User: The target is a DUF6881 domain-containing protein from Jatrophihabitans sp. GAS493.

Target sequence: MPIVPVHFIAHWHHDDPNDPIRIYEEVGDDRTELRKVEEFRDGTLARADSINDGPTSLTWEPMPDIVEIEDQPDFSVELISAEQFEATWTQASDPVL

Starting nanobody, numbered sequentially: QVQLQESGGGLVQAGDSLRLSCAASGRTESLSFIGWFRQAPGKEREFVAGIGWRSDRPHYADFVKGRFTISRDNVKNTVYLQMNSLKPEDTAVYYCAATRSYFFVDSPSRYQYWGQGTQVTVSS

This is the structural model for those sequences.
């Protein structure tokens, strides 16, 4: 069976403009972070994968599972489709950023 | 690649103050959180205090709240831990650490970058 990545949004509840408010995640079945997009309150997007990064970059340690992330008081998690993730990923490469 | 260099450790007496510094260099713009852990002999490394790299929001372990203050100098890319009212039980090697992770920032397993440590010894 092909291995299908999991996609979700970690919603980060805070009032600071300098940290992202949503982190879009593509995570492998070994919990490796494969791609991500940071979304800021002003709508700015920054993205990273294993080859290309910018102001953000991937981490090397396995991601916590979704239940663990949701147990933190400042986070909630929303599962999304691969298509929803890809739309945001593509938008992040748009020079309109 | 990020490099962290601690300084400011030493031998002091109970009740004294000490300020630790951590200078960050390299590719620091992608960091999310930077902070301090400590390890006393025979104990696990434990979170002391940390600060958001981009937000400057501080976080403290319960045991140090009110005695220690973390701050950052954005111009120097340096983080300070002001330790007041030191006690013999604060004796430990203090490590600066930095992470790109947003989650569980009080867990040492979430940190990718570590300094070499600076010894703090508090005599009675």
């Amino acid at each position: 069976m092909p291995i299908v990545p999991v996609h979700f949004i970690a919603h980060w509840h805070h009032d600071d403009p300098n940290d992202p408010i949503r982190i879009y995640e593509e995570v492998g079945d070994d919990r490796t972070e494969l791609r991500k997009v940071e979304e800021f309150r002003d709508g700015t997007l920054a993205r990273a994968d294993s080859i290309n990064d910018g102001p953000t970059s991937l981490t090397w340690e396995p991601m916590p599972d979704i239940v663990e992330i949701e147990d933190q008081p400042d986070f909630s998690v929303e599962l999304i489709s691969a298509e929803q993730f890809e739309a945001t990923w593509t938008q992040a490469s748009d020079p309109v950023l | 690649q990020v490099q962290l260099q601690e300084s400011g450790g030493g031998l002091v007496q109970a009740g004294d103050s000490l300020r630790l510094s951590c200078a960050a260099s390299g590719r620091t713009e992608s960091l999310s959180f930077i902070g301090w852990f400590r390890q006393a002999p025979g104990k696990e490394r434990e979170f002391v205090a940390g600060i958001g790299w981009r937000s400057d929001r501080p976080h403290y372990a319960d045991f140090v709240k009110g005695r220690f203050t973390i701050s950052r100098d954005n111009v120097k890319n340096t983080v300070y831990l002001q330790m007041n009212s030191l006690k013999p039980e604060d004796t430990a090697v203090y490590y600066c650490a930095a992470t790109r992770s947003y989650f569980f920032v009080d867990s040492p397993s979430r940190y990718q970058y570590w300094g070499q440590g600076t010894q703090v010894t508090v005599s009675s």

Advisor: All structures and outcomes here are computed predictions, with no experimental check.

User: In the first trial, does Q112->D retain, exceed or fall short of the starting design's binding?

Advisor: It is predicted to fall short. In CDR3, glutamine hydrogen-bonds to the target's T59 and E61. Aspartate keeps the T59 bond but puts negative charge beside E61, while binder R54 loses its salt bridge to target D19. Either could contribute.

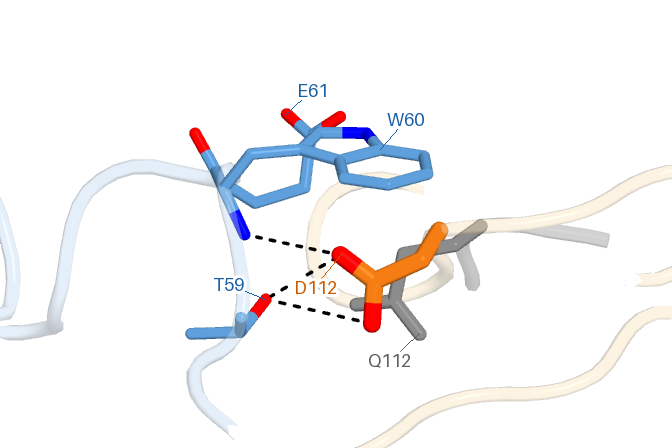
Q112->D beside target T59, W60 and E61, with the old side chain gray, the new orange and target residues blue. Only one of the repeated predictions is pictured each time, with dashes for its possible hydrogen bonds; the text goes by what most predictions agree on, which may be fewer bonds.

User: Suppose S30->T/R100->H were present. Would the nanobody bind more poorly?

Advisor: No, it is predicted to bind better and becomes the incumbent. In CDR1, T30 trades serine's hydrogen bond to target S57 for packing. In CDR3, H100 keeps arginine's contact with that residue, adds target L58 and bonds through its backbone to target K36. A snugger fit is plausible, but neither substitution is isolated.

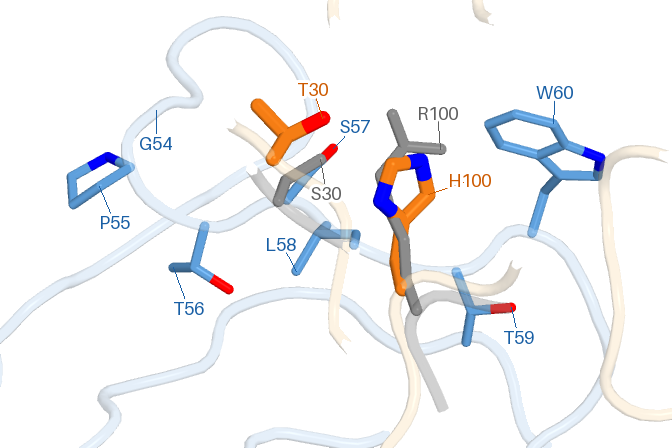
S30->T/R100->H along target residues G54 to W60.

User: Would you keep T30->Y or drop it?

Advisor: Drop it; predicted binding suffers greatly. Threonine rests against the target's T56 and S57, whereas tyrosine lies over D53, G54 and P55. The ring is probably too bulky for the original spot.

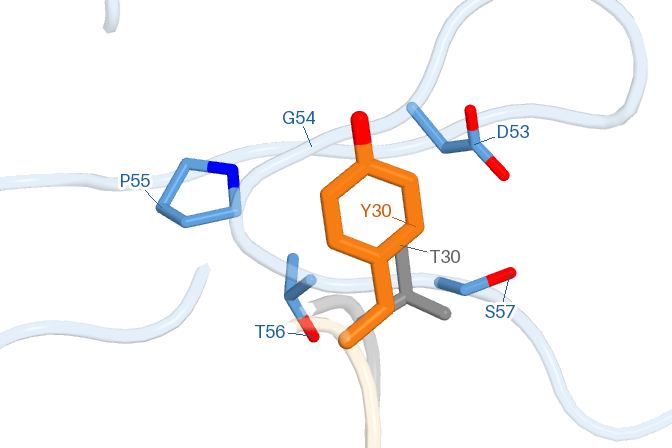
T30->Y near target residues D53 to S57.

User: What's F104->L likely to do to binding?

Advisor: Likely enhance it, so it joins the incumbent. This CDR3 residue keeps its backbone bond to target Q72 and its packing on P64 and E68, though here it loses I69. The contacts don't explain the gain.

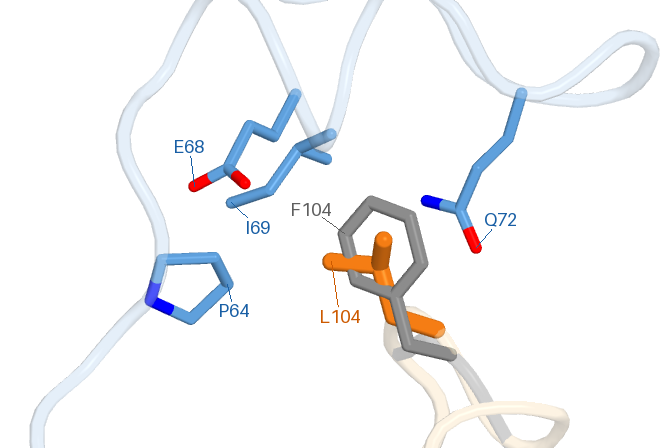
F104->L among target P64, E68, I69 and Q72.

User: Is H100->Y/S109->G likely to make the binder stickier?

Advisor: No, likely far less sticky, and the variant cannot be placed reliably on the target. H100 lies against the target's S57 and L58, while S109, also in CDR3, only grazes E61. Tyrosine might crowd the site, or glycine might loosen the loop.

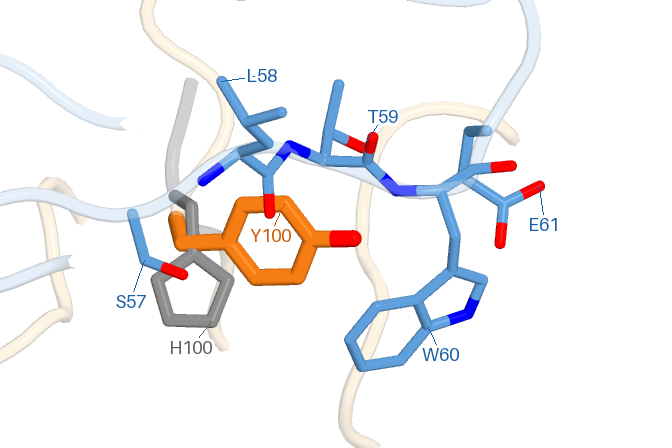
H100->Y, overlaid on the earlier design's pose, beside target residues S57 to E61.

User: Does R27->Q/R57->K/R110->K strengthen or weaken the complex?

Advisor: It weakens the modelled complex greatly. CDR1's R27 loses its salt bridge to target D53, and CDR2's R57 loses those to D16 and D19. In CDR3, K110 still bonds to the target's P62 backbone but leaves P64 and approaches positively charged R31. The lost charge pairs are a plausible cause.

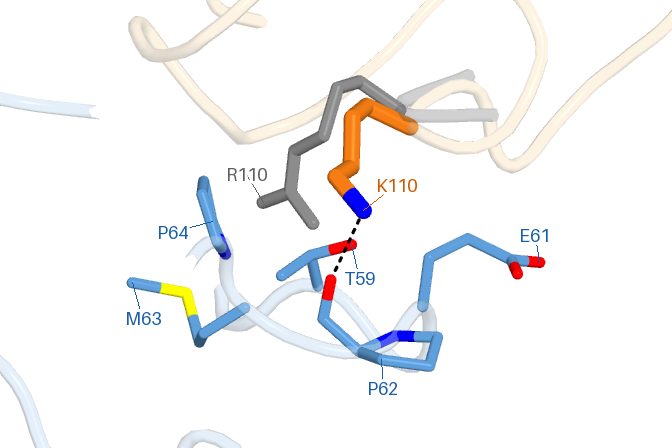
R110->K near target T59 and residues E61 to P64.

User: Does G52->F retain, exceed or fall short of the incumbent's binding?

Advisor: It is predicted to retain it, and the incumbent stands. Glycine in CDR2 makes no lasting contact, while phenylalanine reaches target W12. Losses elsewhere, including binder H100's bond to target K36, may offset that.

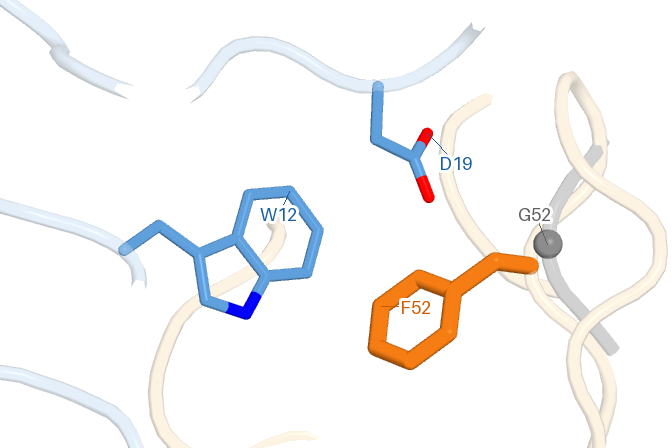
G52->F near target W12 and D19.

User: Suppose I34->V/G52->F/Q112->D were present. Would binding be poorer?

Advisor: No, it is predicted to be better, and all three carry forward. Position 34 in CDR1 stays off the target, F52 meets target W12, and D112 bonds to target T59 and the W60 backbone, despite nearby E61. G52->F alone was neutral and Q112->D hurt the starting design, so the gain may depend on V34 or on the combination.

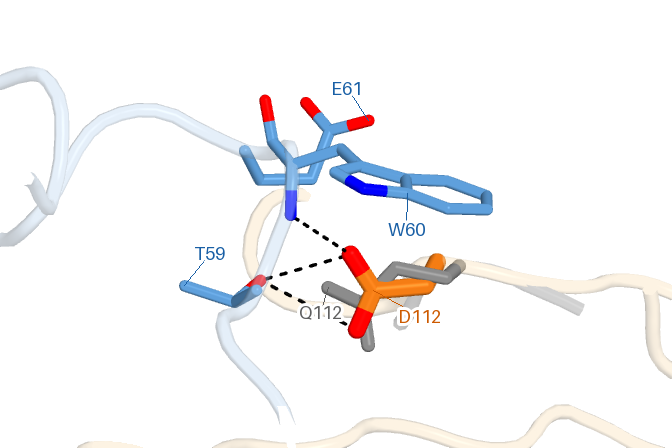
Q112->D against target T59, W60 and E61.

User: Keep F52->L or drop it?

Advisor: Either way; predicted binding hardly shifts, so F52 stays. Both side chains lean on target W12, suggesting that this contact needs no aromatic ring.

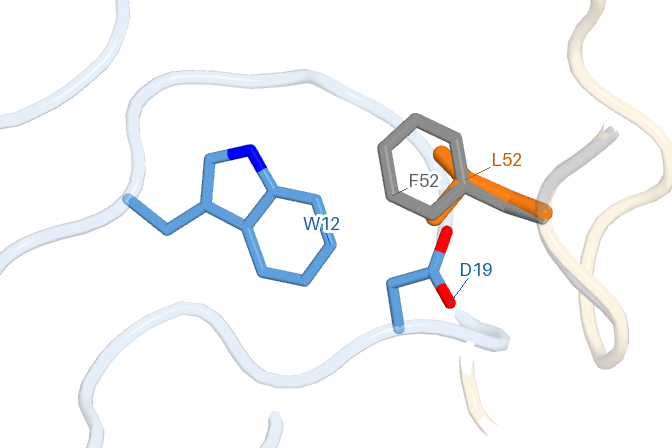
F52->L near target W12 and D19.

User: What's T30->S/H100->K/Y102->H likely to do?

Advisor: Likely diminish binding sharply. S30 only brushes the target loop that threonine packs against. K100 keeps the backbone bond to target K36 but leaves S57. In CDR3, H102 meets the same target W12, P20 and I23 as tyrosine, though a smaller, more polar ring may suit those hydrophobic residues less. No single cause is isolated.

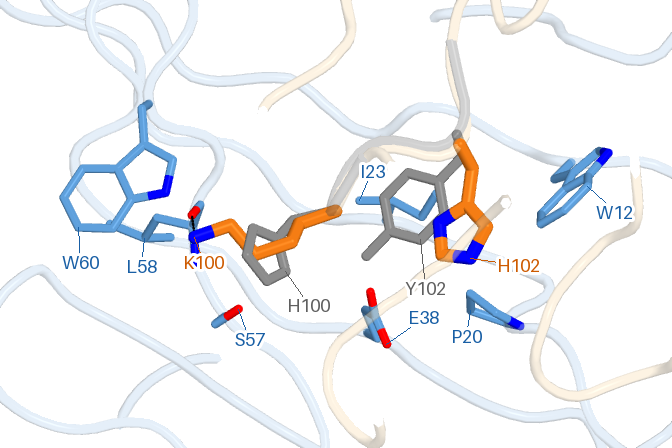
H100->K/Y102->H with target W12, P20, I23, S57 and L58.

User: Is S55->R/F103->I likely to make it stickier?

Advisor: No, likely much less sticky. In CDR2, R55 gives up serine's hydrogen bond to target D19 and shifts from D16 to N18. In CDR3, I103 stays in the hydrophobic patch of target A10, M63 and I69, but exchanges F75 for I23. Either could be costly.

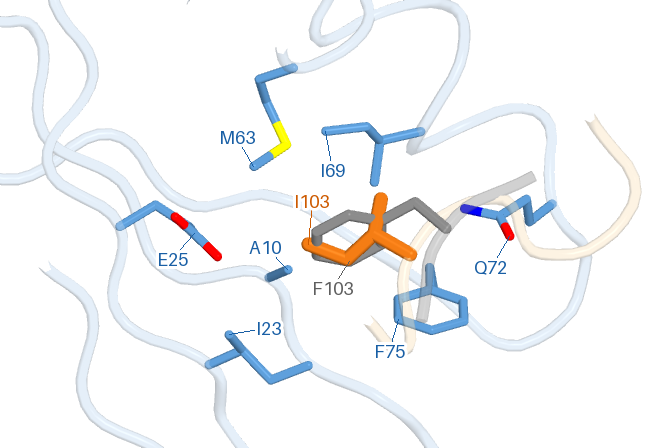
F103->I among target A10, I23, M63, I69 and F75.

User: Does R110->T/Y111->S/Y113->L strengthen or weaken the complex?

Advisor: It is predicted to do neither, leaving the incumbent in place. T110 loses the bond to target P62 but keeps P64, position 111 still only skims target E61, and leucine replaces tyrosine against target W60. This end of CDR3 appears fairly tolerant.

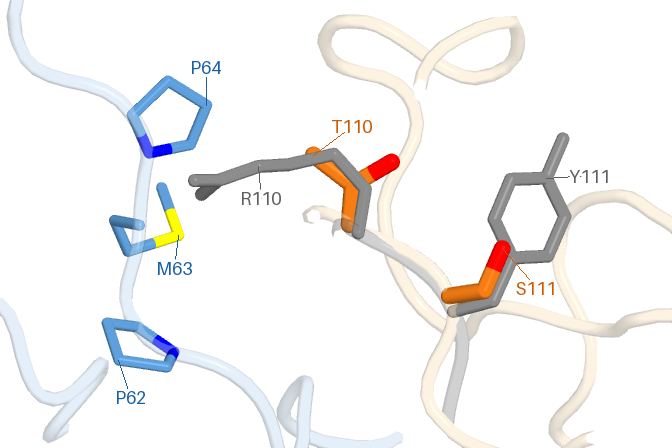
R110->T/Y111->S beside target P62, M63 and P64.

User: How does T99->L compare with the incumbent?

Advisor: It retains about the same predicted binding and is not adopted. Threonine, early in CDR3, has no consistent target contact, and leucine just reaches target T59, probably too lightly to matter.

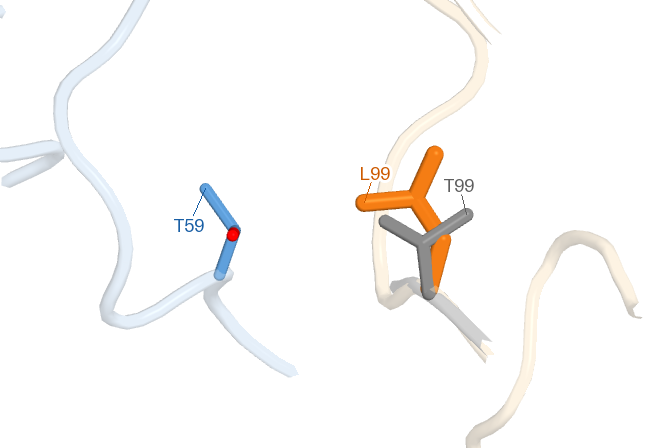
T99->L near target T59.

User: With S55->R/R110->W/D112->L, would this be a poorer binder?

Advisor: Yes, a far poorer one in the prediction. R55 pairs with target D16 but again forfeits D19. W110 and L112 replace hydrogen bonds with packing along the target's T59 to P64 loop. The added nonpolar contact may not repay the lost bonds, though R55 could also be responsible.

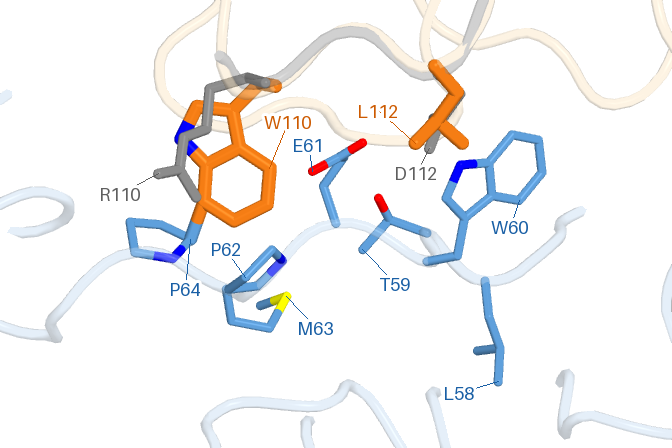
R110->W/D112->L along target residues L58 to P64.

User: Would you keep S101->G?

Advisor: Either way; computed binding is about level, so serine stays. Glycine removes this CDR3 position's contact with target T59, which apparently contributes little.

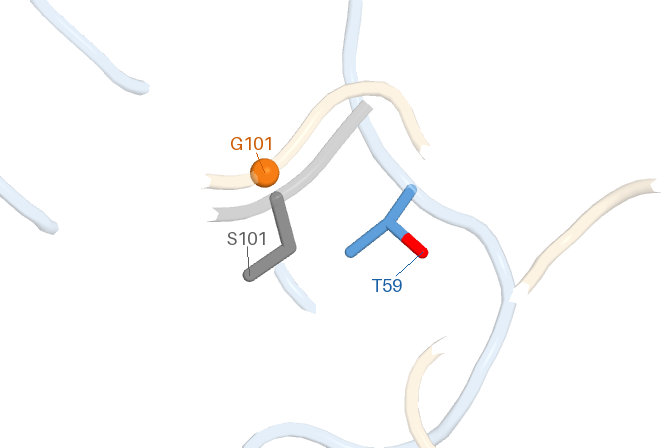
S101->G near target T59.

User: What's S101->N/L104->Y/Y113->L likely to do to binding?

Advisor: Likely diminish it. N101 loosens contact with target T59, and L113 still meets target W60. Y104 keeps the backbone bond to target Q72 but loses the E68 and I69 contacts that leucine makes in the incumbent. With leucine also beating phenylalanine, a ring may fit less well here, though tyrosine is not tested alone.

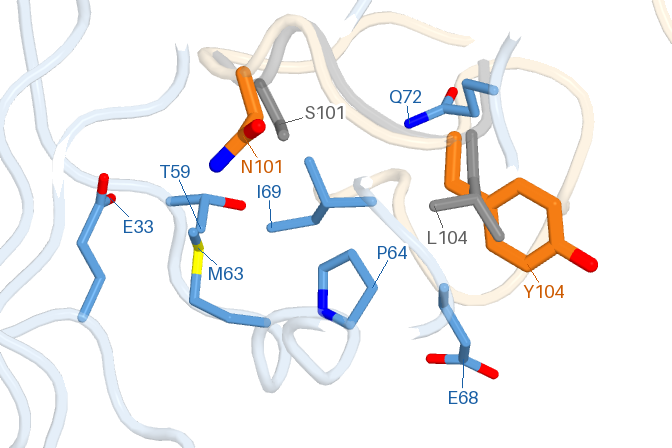
S101->N/L104->Y near target T59, P64, E68, I69 and Q72.

User: Is T30->D/R57->N/Y102->I likely to make it stickier?

Advisor: No, likely less sticky. D30 bonds to target S57 but sits near negatively charged D53. N57 bonds to target D16 yet loses the D19 salt bridge, and I102 swaps target P20 for F75. Poorer charge matching is one possible explanation.

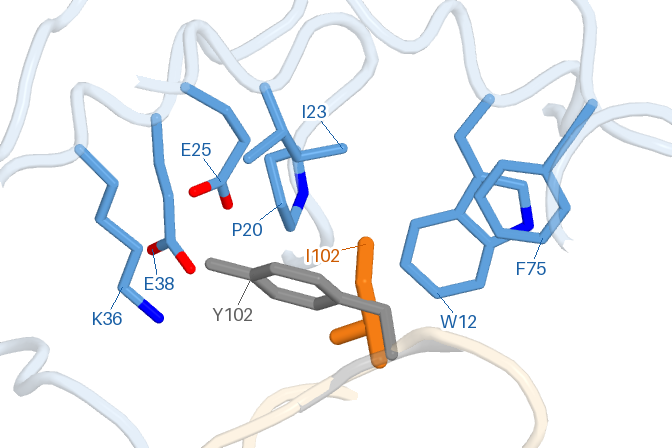
Y102->I among target W12, P20, I23 and F75.

User: Does S55->L strengthen or weaken the complex?

Advisor: It greatly weakens the predicted complex. Leucine touches target D16 and N18 but cannot make serine's hydrogen bond to D19, and binder R57 loses target H14. Both arginine variants share those losses, suggesting that a small hydrogen-bond donor belongs here.

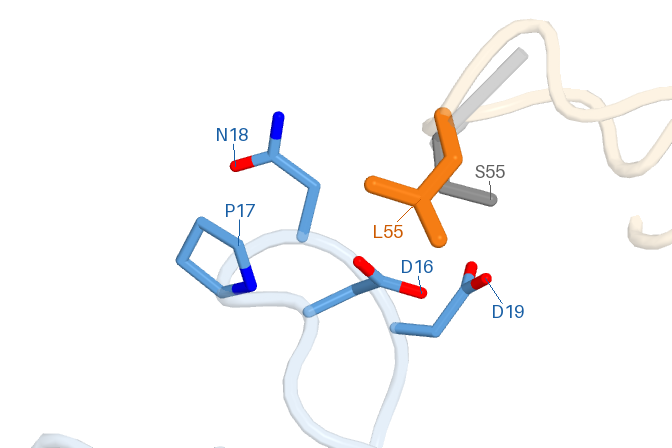
S55->L beside target residues D16 to D19.

User: Which design is best overall, and what does this target want?

Advisor: The best carries S30->T/I34->V/G52->F/R100->H/F104->L/Q112->D. It is predicted to bind far better than the start, with a confidently modelled interface.

Final sequence: QVQLQESGGGLVQAGDSLRLSCAASGRTETLSFVGWFRQAPGKEREFVAGIFWRSDRPHYADFVKGRFTISRDNVKNTVYLQMNSLKPEDTAVYYCAATHSYFLVDSPSRYDYWGQGTQVTVSS

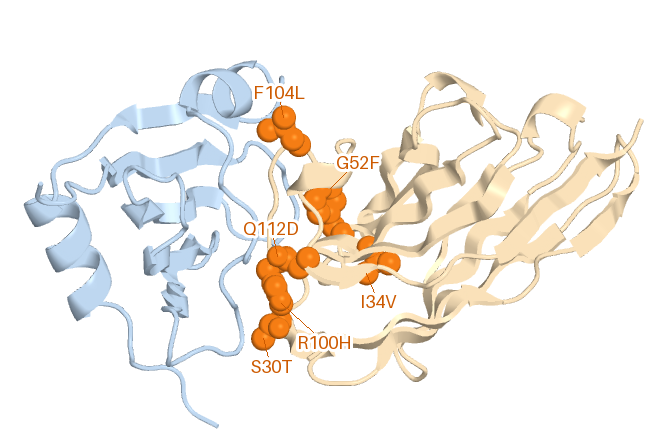
The final complex, with the target pale blue, the binder pale orange and side chains that differ from the start as orange spheres.

The predictions favor a hydrophobic CDR3 center: Y102 on the target's W12, P20 and I23, F103 on its A10, M63, I69 and F75, and L104 on its P64 and I69. Around this, binder arginines 27, 54 and 57 pair with target D53, E38 and D19 respectively, and binder T30 and H100 fit along the target's P55 to T59 loop. Many of these preferences come from combined substitutions and remain tentative.

Single substitutions give clearer support for serine at binder position 55, leucine over phenylalanine at 104, and some freedom at 52, 99 and 101. The predictions argue against bulk at 30 or 55 and, less directly, against removing the arginines that face acidic residues. Aspartate at 112, beside target E61, is favored only in combination.